# Mutating a minibinder against an actinomycete DinB-like protein

The target is a DinB-like domain-containing protein from Actinomycetes.

Target sequence: MNPQELLQNYSQNAQAFIKAAKATPTEKLTKSPSDGEWSPAFVIHHMADSEIQFGARFAKTLSEDNPNIVLFDEEKFPAGLHYEKRSVALSIASFEASHNMNYEILKNASADDWNRTSMHPEKGPVYLTSWVKSCGGHIGSHLEQLRSLTQ

Starting binder sequence: PPLTYREYMALKRALLRQLRRRRRANGEPVPAGYGDDDDDAEADLAMFLAILSTPEGREKFAKLYDILII

Structure prediction before any mutation:
């Protein structure tokens, strides 16, 4: 996909996720399908945190020469960041604001910027195009998860 | 239906262990993280292979490949 297609996919998935999150019935937010599975609330909190993390990666990739990226462990965030106590409304607002900023930054990136890299400690060099593809796809995957949990 | 969170995490951990194994075999540095004595490694591999044993599971994995290690 070219940069315009990547941005379109990223924005479409983010807007669909925001709509689905806002539409989730309050009584379903804390319902996990079984032990060890995430509730709709946890999915929403994870997406809020993930969007911040990807925003930092976009910023570093655009502003530094092949910088090292610090990963996050999504398995540890629910306990470490106290998802059971977090406002769903706050996470939706954070995701929307973070996404809008990330999109604005990427929309203004030059043609050369899309070939910039940053260093993923597991994957090695990753192009900005690949970061945006992964971010958009990750939102799409969790959108599917959220819809399945709220059927 | 989409993968459960447990299935997703099992695939992610199995793939991560495979990438780390290749890096060690090539003499490359391995980031701090999962150790070789992870109690979940055998169960994660079994889940990975089970998911890949069906056409539906292979299709799901192909769609998730780019996002499992982010």
């Amino acid at each position: 996909m070219n940069p315009q297609e990547l941005l379109q996919n990223y924005s479409q998935n983010a807007q669909a996720f925001i709509k689905a999150a806002k539409a989730t019935p309050t009584e379903k937010l804390t319902k996990s399908p079984s032990d060890g599975e995430w509730s709709p609330a946890f999915v929403i909190h994870h997406m809020a945190d993930s969007e911040i993390q990807f925003g930092a990666r976009f910023a570093k990739t655009l502003s530094e020469d092949n910088p090292n990226i610090v990963l996050f462990d999504e398995e540890k965030f629910p306990a470490g960041l106290h998802y059971e106590k977090r406002s769903v409304a706050l996470s939706i607002a954070s995701f929307e604001a973070s996404h809008n900023m990330n999109y604005e930054i990427l929309k203004n990136a030059s043609a050369d910027d899309w070939n910039r890299t940053s260093m993923h400690p597991e994957k090695g060099p990753v192009y900005l195009t690949s970061w945006v593809k992964s971010c958009g796809g990750h939102i799409g995957s969790h959108l599917e998860q959220l819809r399945s949990l709220t059927q | 239906p989409p993968l459960t969170y447990r299935e997703y995490m099992a695939l992610k951990r199995a793939l991560l262990r495979q990438l780390r194994r290749r890096r060690r075999a090539n003499g490359e540095p391995v980031p701090a993280g999962y150790g070789d004595d992870d109690d979940d490694a055998e169960a994660d591999l079994a889940m990975f292979l089970a998911i890949l044993s069906t056409p539906e599971g292979r299709e799901k994995f192909a769609k998730l490949y780019d996002i499992l290690i982010i």

Every structure described here, and every gain, loss or lack of change, is computed rather than measured.

## Round 1: M9→L, R13→Y, I69→V

With binder mutations M9→L, R13→Y and I69→V, the model rates binding as less likely, so the starting sequence remains the working design. In that design, M9 in the first helix rests against target E74 and E75, and R13 forms a salt bridge with E75. Near the C-terminus, I69 lies against target E122 and K123 and hydrogen-bonds to K123 through the backbone. The variant cannot be placed reliably, so its contacts are unknown. Losing a positive charge beside the acidic loop is a plausible cost.

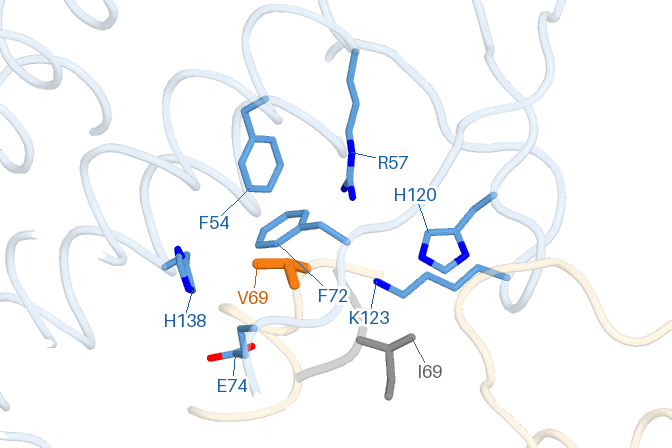
I69→V, overlaid on the earlier design's pose near target E74, H120 and K123, with the old side chain gray, the new one orange and target residues blue. These views use one predicted model apiece and draw its polar contacts as dashes; the text follows the consensus of the predictions, so the two can differ.

## Round 2: Q18→M, L19→I, F48→M

Q18→M, L19→I and F48→M lower the predicted likelihood of binding and are dropped. Binder positions 18 and 19 lie in the first helix and position 48 in the second, and none touches the target consistently. The variant's placement is uncertain, and the contacts do not explain the decline.

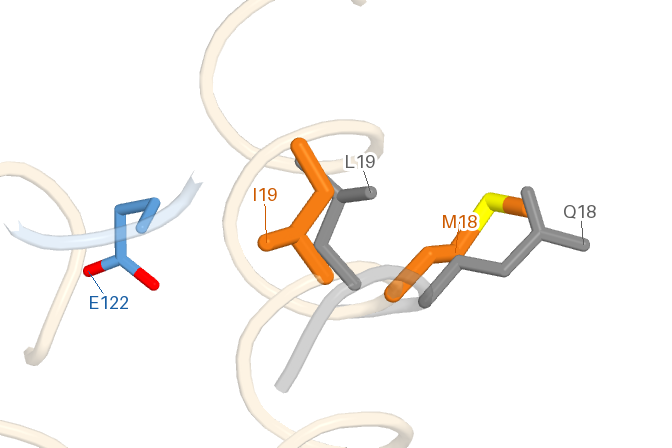
L19→I and Q18→M, shown with target E122.

## Round 3: R6→H, R13→K, I70→T

The variant carrying R6→H, R13→K and I70→T is much less likely to bind, by the model, and is discarded. Binder R6 hydrogen-bonds to the backbone of target D35 and lies along E37. The terminal I70 sits against target F54 and H138, with a backbone hydrogen bond to R57. No dependable complex emerges. Lysine retains the charge at position 13, but histidine is shorter than arginine and mostly neutral, and threonine offers the target's rings less nonpolar surface. Any of these differences could contribute.

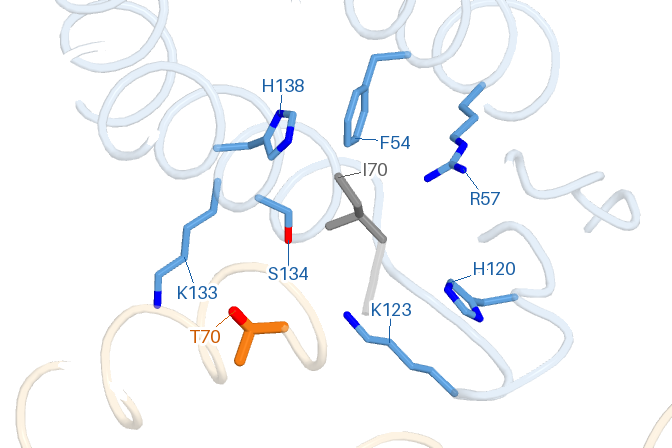
I70→T, overlaid on the earlier design's pose near target F54, R57 and H138.

## Round 4: P2→L, Y5→F, K12→V

After P2→L, Y5→F and K12→V, modelled binding is far less likely, and the working design stands. Binder P2, in the N-terminal loop, touches target E144 and S148. Y5 leans on target W38, and K12 pairs with target E74. The variant has no well-defined position on the target. Valine cannot form a salt bridge and is a poor helix former, which makes K12→V a reasonable suspect.

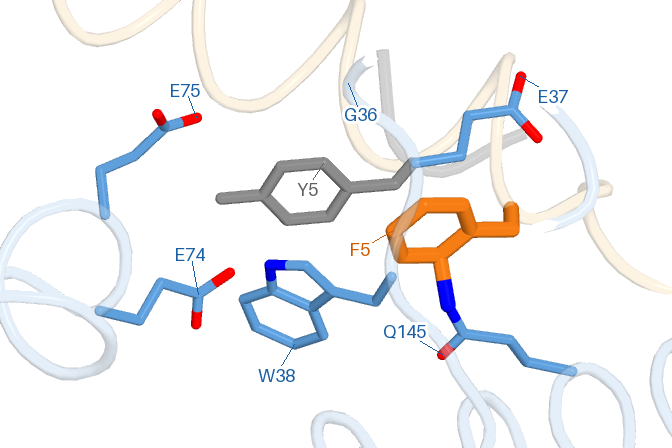
Y5→F, shown with target E37, W38 and Q145.

## Round 5: M9→N, Y34→K, I70→L

M9→N, Y34→K and I70→L give a design that the model finds less likely to bind, and none is kept. Binder Y34, in a loop, has no persistent target contact at this stage. The new complex is too uncertain to read. Asparagine may be too short to replace methionine against target E74 and E75, while leucine, though as hydrophobic as isoleucine, presents a different shape to target F54 and H138.

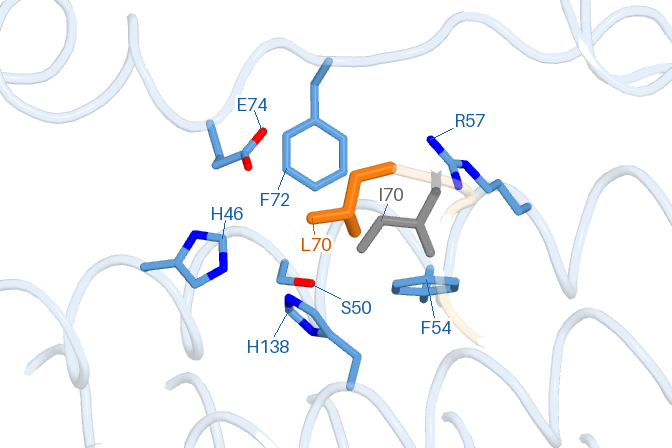
I70→L, shown with target F54, R57 and H138.

## Round 6: Y5→Q, R23→K, N26→R

With Y5→Q, R23→K and N26→R, the model rates binding as more likely, and this becomes the working design. All three sit in the first helix. Q5 preserves the tyrosine's backbone hydrogen bond to target E37 and its contact with W38, while adding packing against E37 and a hydrogen bond to target Q145. Its flexible amide appears suited to this polar site.

Binder R23 only grazes target P121 and E122, whereas K23 hydrogen-bonds to their backbone and forms a salt bridge with E122. Position 26 remains out of steady contact, and binder R6 gains a salt bridge with target E37. The added polar contacts plausibly explain the gain, though no single mutation can be credited.

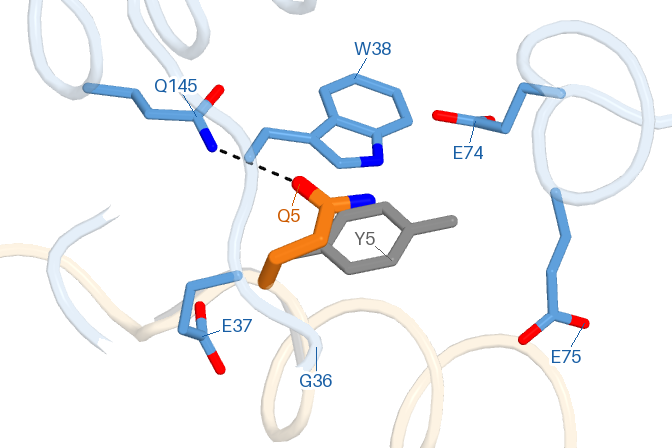
Y5→Q, shown with target E37, W38 and Q145.

## Round 7: M9→Q, K12→Q, K23→E

Predicted binding becomes much less likely with M9→Q, K12→Q and K23→E, which are rejected. The model finds no convincing arrangement for the pair. Besides altering the residue against target E74 and E75, these mutations neutralize the binder's partner for E74 and put a negative charge where K23 meets target E122. Lost attraction and new repulsion are likely contributors.

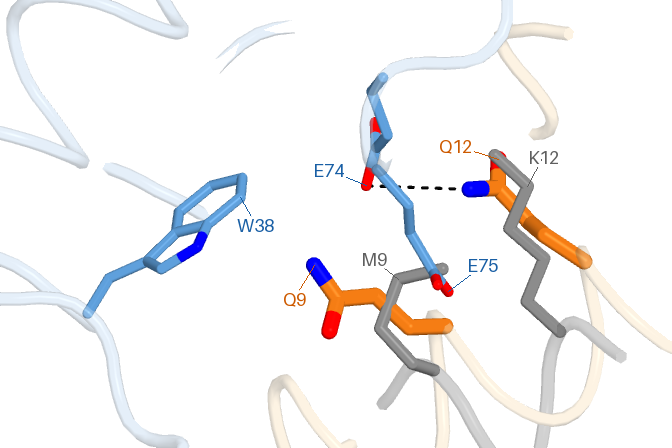
M9→Q and K12→Q, shown with target W38, E74 and E75.

## Round 8: Y8→R, P31→A, D66→E

Y8→R, P31→A and D66→E make the binder much more likely to bind, by the model, and all enter the working design. In the first helix, Y8 rests on target E74, whereas R8 hydrogen-bonds to S141 and H142 on a target helix. Arginine's length and hydrogen-bond donors suit that reach.

The other changes trim contacts. Replacing loop residue P31, which lies against target P121 and E122, leaves an alanine that just brushes P121. In the third helix, E66 keeps the salt bridge to target K133 but loses the backbone hydrogen bond to S134. Binder L19 now meets target E122, and Q5 stops packing against target E37. R8 is the most apparent source of the gain, but it is not tested alone.

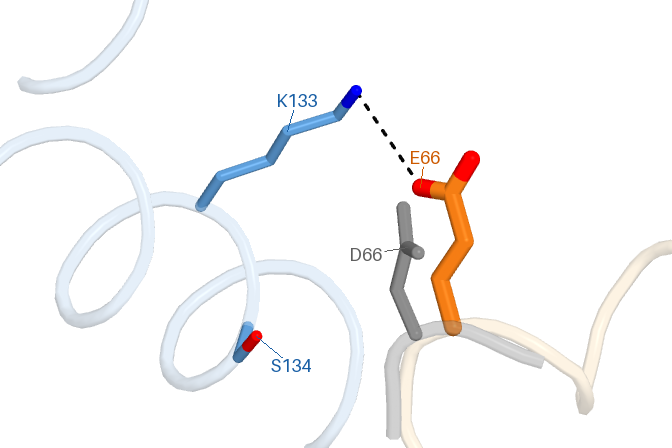
D66→E, shown with target K133 and S134.

## Round 9: R6→N, R13→W, L64→F, I67→L

The combination R6→N, R13→W, L64→F and I67→L is far less likely to bind in the model and is set aside. In the binder's third helix, L64 only skims target S141, while I67 nestles against target S134, G137 and H138. The variant's orientation is unresolved. Removing the arginines that pair with target E37 and E75 probably hurts, and the altered hydrophobic shapes may add to the cost.

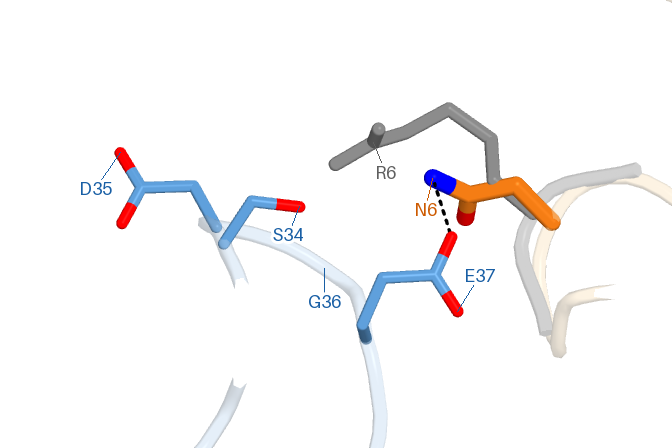
R6→N, shown with target D35, G36 and E37.

## Round 10: Q5→D, R8→K, R13→N

Q5→D, R8→K and R13→N sharply reduce the computed likelihood of binding, leaving the working design unchanged. No trustworthy complex is available to inspect. Aspartate brings a negative charge close to target E37, lysine may not reproduce arginine's hydrogen bonds to target S141 and H142, and asparagine cannot form a salt bridge with target E75.

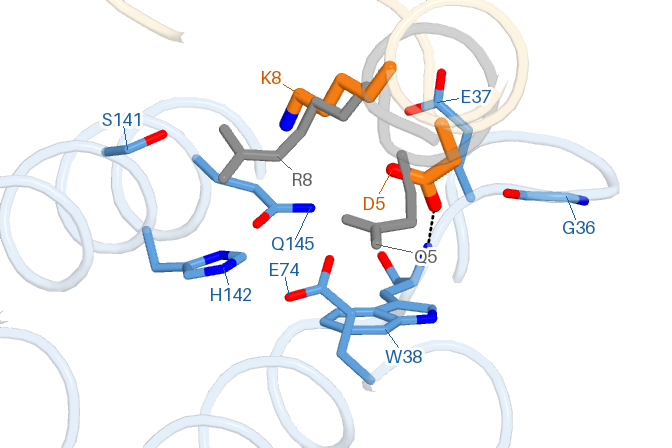
Q5→D and R8→K, shown with target E37, S141, H142 and Q145.

## Round 11: L19→A, K63→R, E66→R

With L19→A, K63→R and E66→R, the model considers binding much less likely, and the mutations are not retained. A19 keeps only a marginal contact with target E122. Position 63, in the third helix, has no stable contact with either side chain. R66 loses the salt bridge to target K133, as expected for like charges, and only brushes S134. Hydrogen bonds from binder K23 to target E122 and from binder I69 to target K123 also disappear, suggesting a wider loosening along this edge.

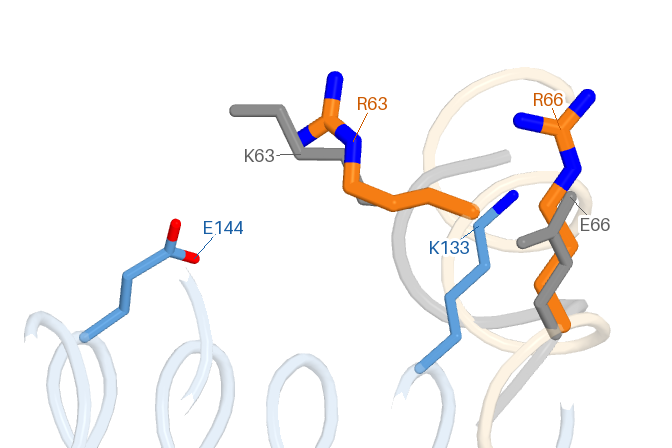
E66→R and K63→R, shown with target K133 and E144.

## Round 12: P2→M, M9→V, L19→I

A design with P2→M, M9→V and L19→I is predicted to be far less likely to bind and is dropped. M2 stays on target E144 but trades S148 for Q145. V9 retains target E75 and loses E74, while I19 touches target E122 as leucine does. Binder Q5 gains a hydrogen bond to target E74, and R6 loses its salt bridge with target E37. Valine's short reach and low helix propensity may matter, but these modest shifts do not fully explain so large a decline.

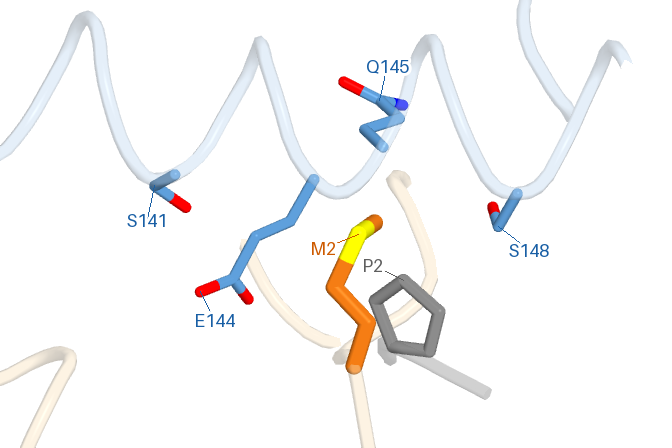
P2→M, shown with target E144, Q145 and S148.

## Round 13: L19→I, F48→M, L49→Q, L64→N

L19→I, F48→M, L49→Q and L64→N yield a design that is more likely to bind, by the model, and it becomes the working design. N64 turns leucine's glancing contact with target S141 into a hydrogen bond, a natural pairing of amide and hydroxyl. Binder R8 adds a hydrogen bond to the S141 backbone and packs against target H142. Q5 regains its packing on target E37, although R6 loses its salt bridge there.

I19 now hardly reaches target E122, and positions 48 and 49 in the second helix make no lasting contact. Since L19→I and F48→M also occur in less favored variants, the polar network around target S141 is the more plausible explanation.

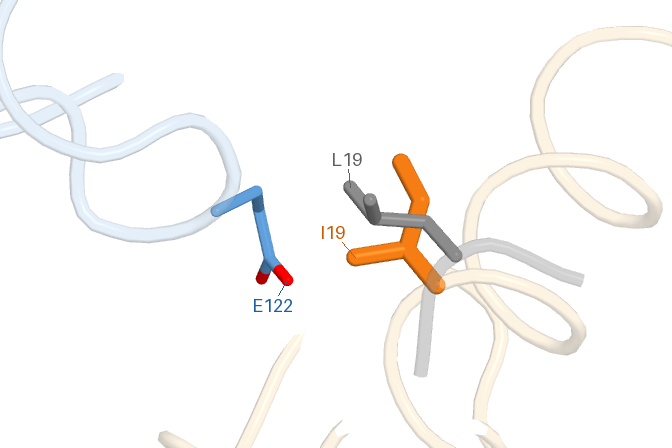
L19→I, shown with target E122.

## Round 14: M9→N, K12→H, R20→Y

By the model, M9→N, K12→H and R20→Y leave binding much less likely, so they are discarded. Binder K12 and R20, both in the first helix, form salt bridges with target E74 and E122, respectively. The variant cannot be positioned with confidence. Neither tyrosine nor a mostly neutral histidine is expected to replace those charges, and shortening M9 may further weaken the fit against target E74 and E75.

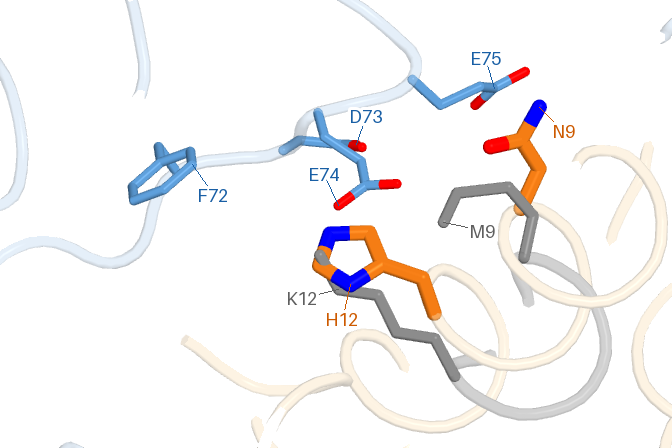
M9→N and K12→H, shown with target D73, E74 and E75.

## Round 15: Q5→R, R8→W, V30→P, Y34→L

The mutations Q5→R, R8→W, V30→P and Y34→L make modelled binding far less likely, and the working design stays. Binder loop residue V30 has no regular target contact, but Y34 now lies against target D73 and E75 and hydrogen-bonds to E75. The variant's contacts cannot be established. Leucine lacks the tyrosine hydroxyl, rigid tryptophan is unlikely to reproduce R8's bonds to target S141, and arginine may fit poorly where Q5 meets target Q145.

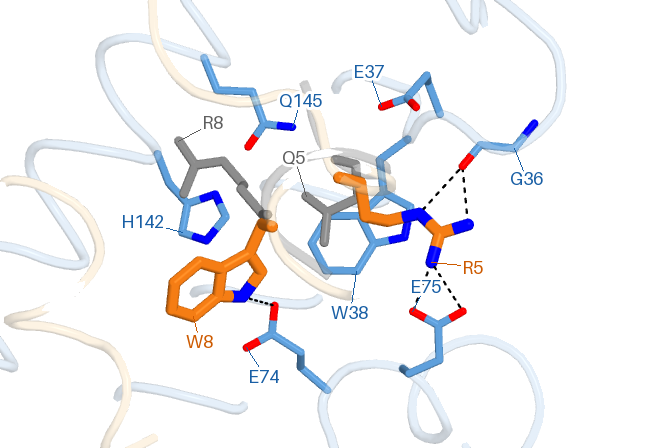
Q5→R and R8→W, shown with target E37, W38, H142 and Q145.

## Round 16: R6→Q, R13→N, K23→I, I69→A

R6→Q, R13→N, K23→I and I69→A produce a binder that the model finds much less likely to bind, and none is adopted. Its placement is again unreliable. The mutations remove positive side chains facing target D35, E75 and E122, and shrink the side chain against target K123. Alanine could still make the backbone hydrogen bond, so any cost at position 69 probably comes from lost packing.

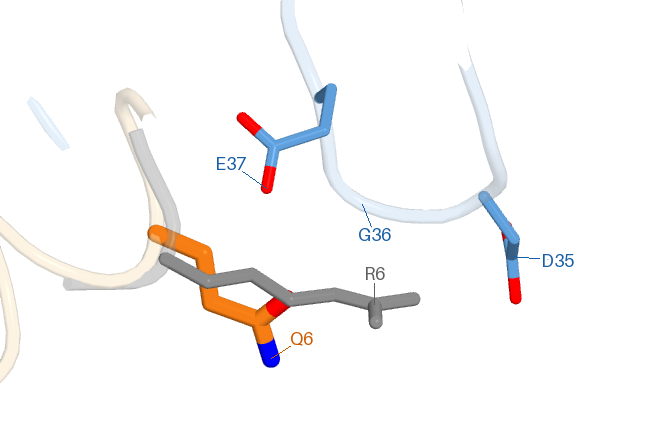
R6→Q, overlaid on the earlier design's pose beside target D35, G36 and E37.

## Round 17: R20→K, Y34→A, K63→E

With R20→K, Y34→A and K63→E, binding is predicted to be less likely, and the working design is retained. K20 touches target E122 without forming arginine's salt bridge. A34 loses the contacts with target D73 and E75. Binder K63 by now pairs with target E144, a link that E63 loses, consistent with charge repulsion. Binder R8 also stops packing against target H142. New salt bridges from binder R6 to target E37 and binder K23 to target E122 apparently do not compensate.

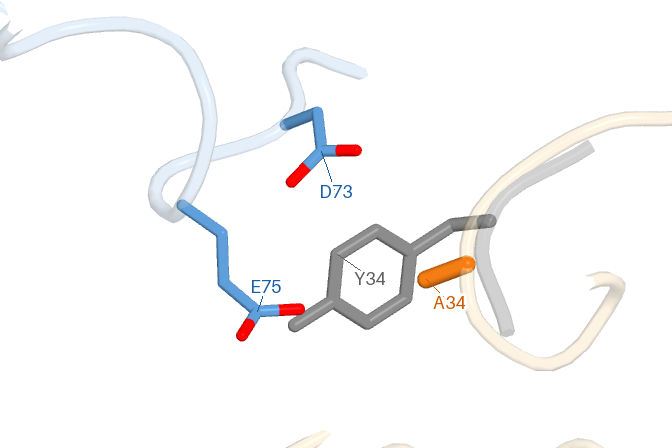
Y34→A, shown with target D73 and E75.

## Final design and what the target favors

The best design is that of round 13, which also carries the mutations from rounds 6 and 8. By the model, it is much more likely to bind than the starting design, and its interface is predicted with confidence.

Final binder sequence: PPLTQRERMALKRALLRQIRRRKRARGEPVAAGYGDDDDDAEADLAMMQAILSTPEGREKFAKNYEILII

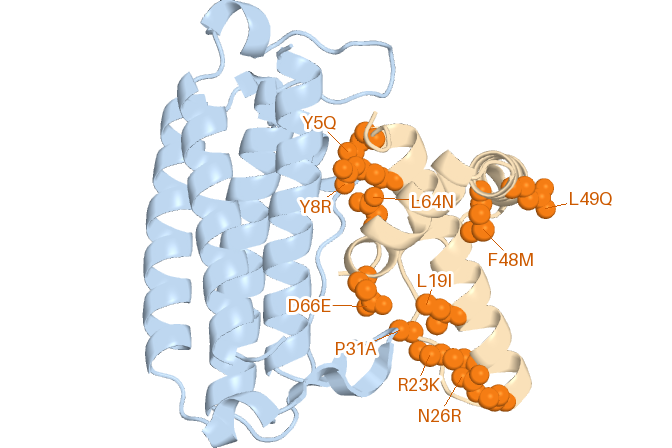
The final complex, with the target pale blue, the binder pale orange and side chains that differ from the start as orange spheres.

Because mutations are made in groups, preferences at individual positions are inferences. The predictions favor long, positive side chains facing the target's acidic loops: binder R6 at target D35 to E37, K12 at E74, R13 at E75, and R20 and K23 at E122. Along the target's helical surface, they favor hydrogen-bonding groups, with binder Q5 at Q145 and both R8 and N64 at S141. Binder K63 complements target E144, and position 66 appears best kept acidic, near target K133.

Packing comes from binder P2 at target E144 and S148, M9 and Y34 on the target's D73 to E75 loop, and L16 at target E122. Binder isoleucines supply the rest: I67 at target S134, G137 and H138, I69 at K123, and I70 at F54 and H138. The predictions argue against neutralizing the first helix's positive face, placing like charges opposite each other, replacing M9 or Y34, and shrinking or reshaping the C-terminal isoleucines.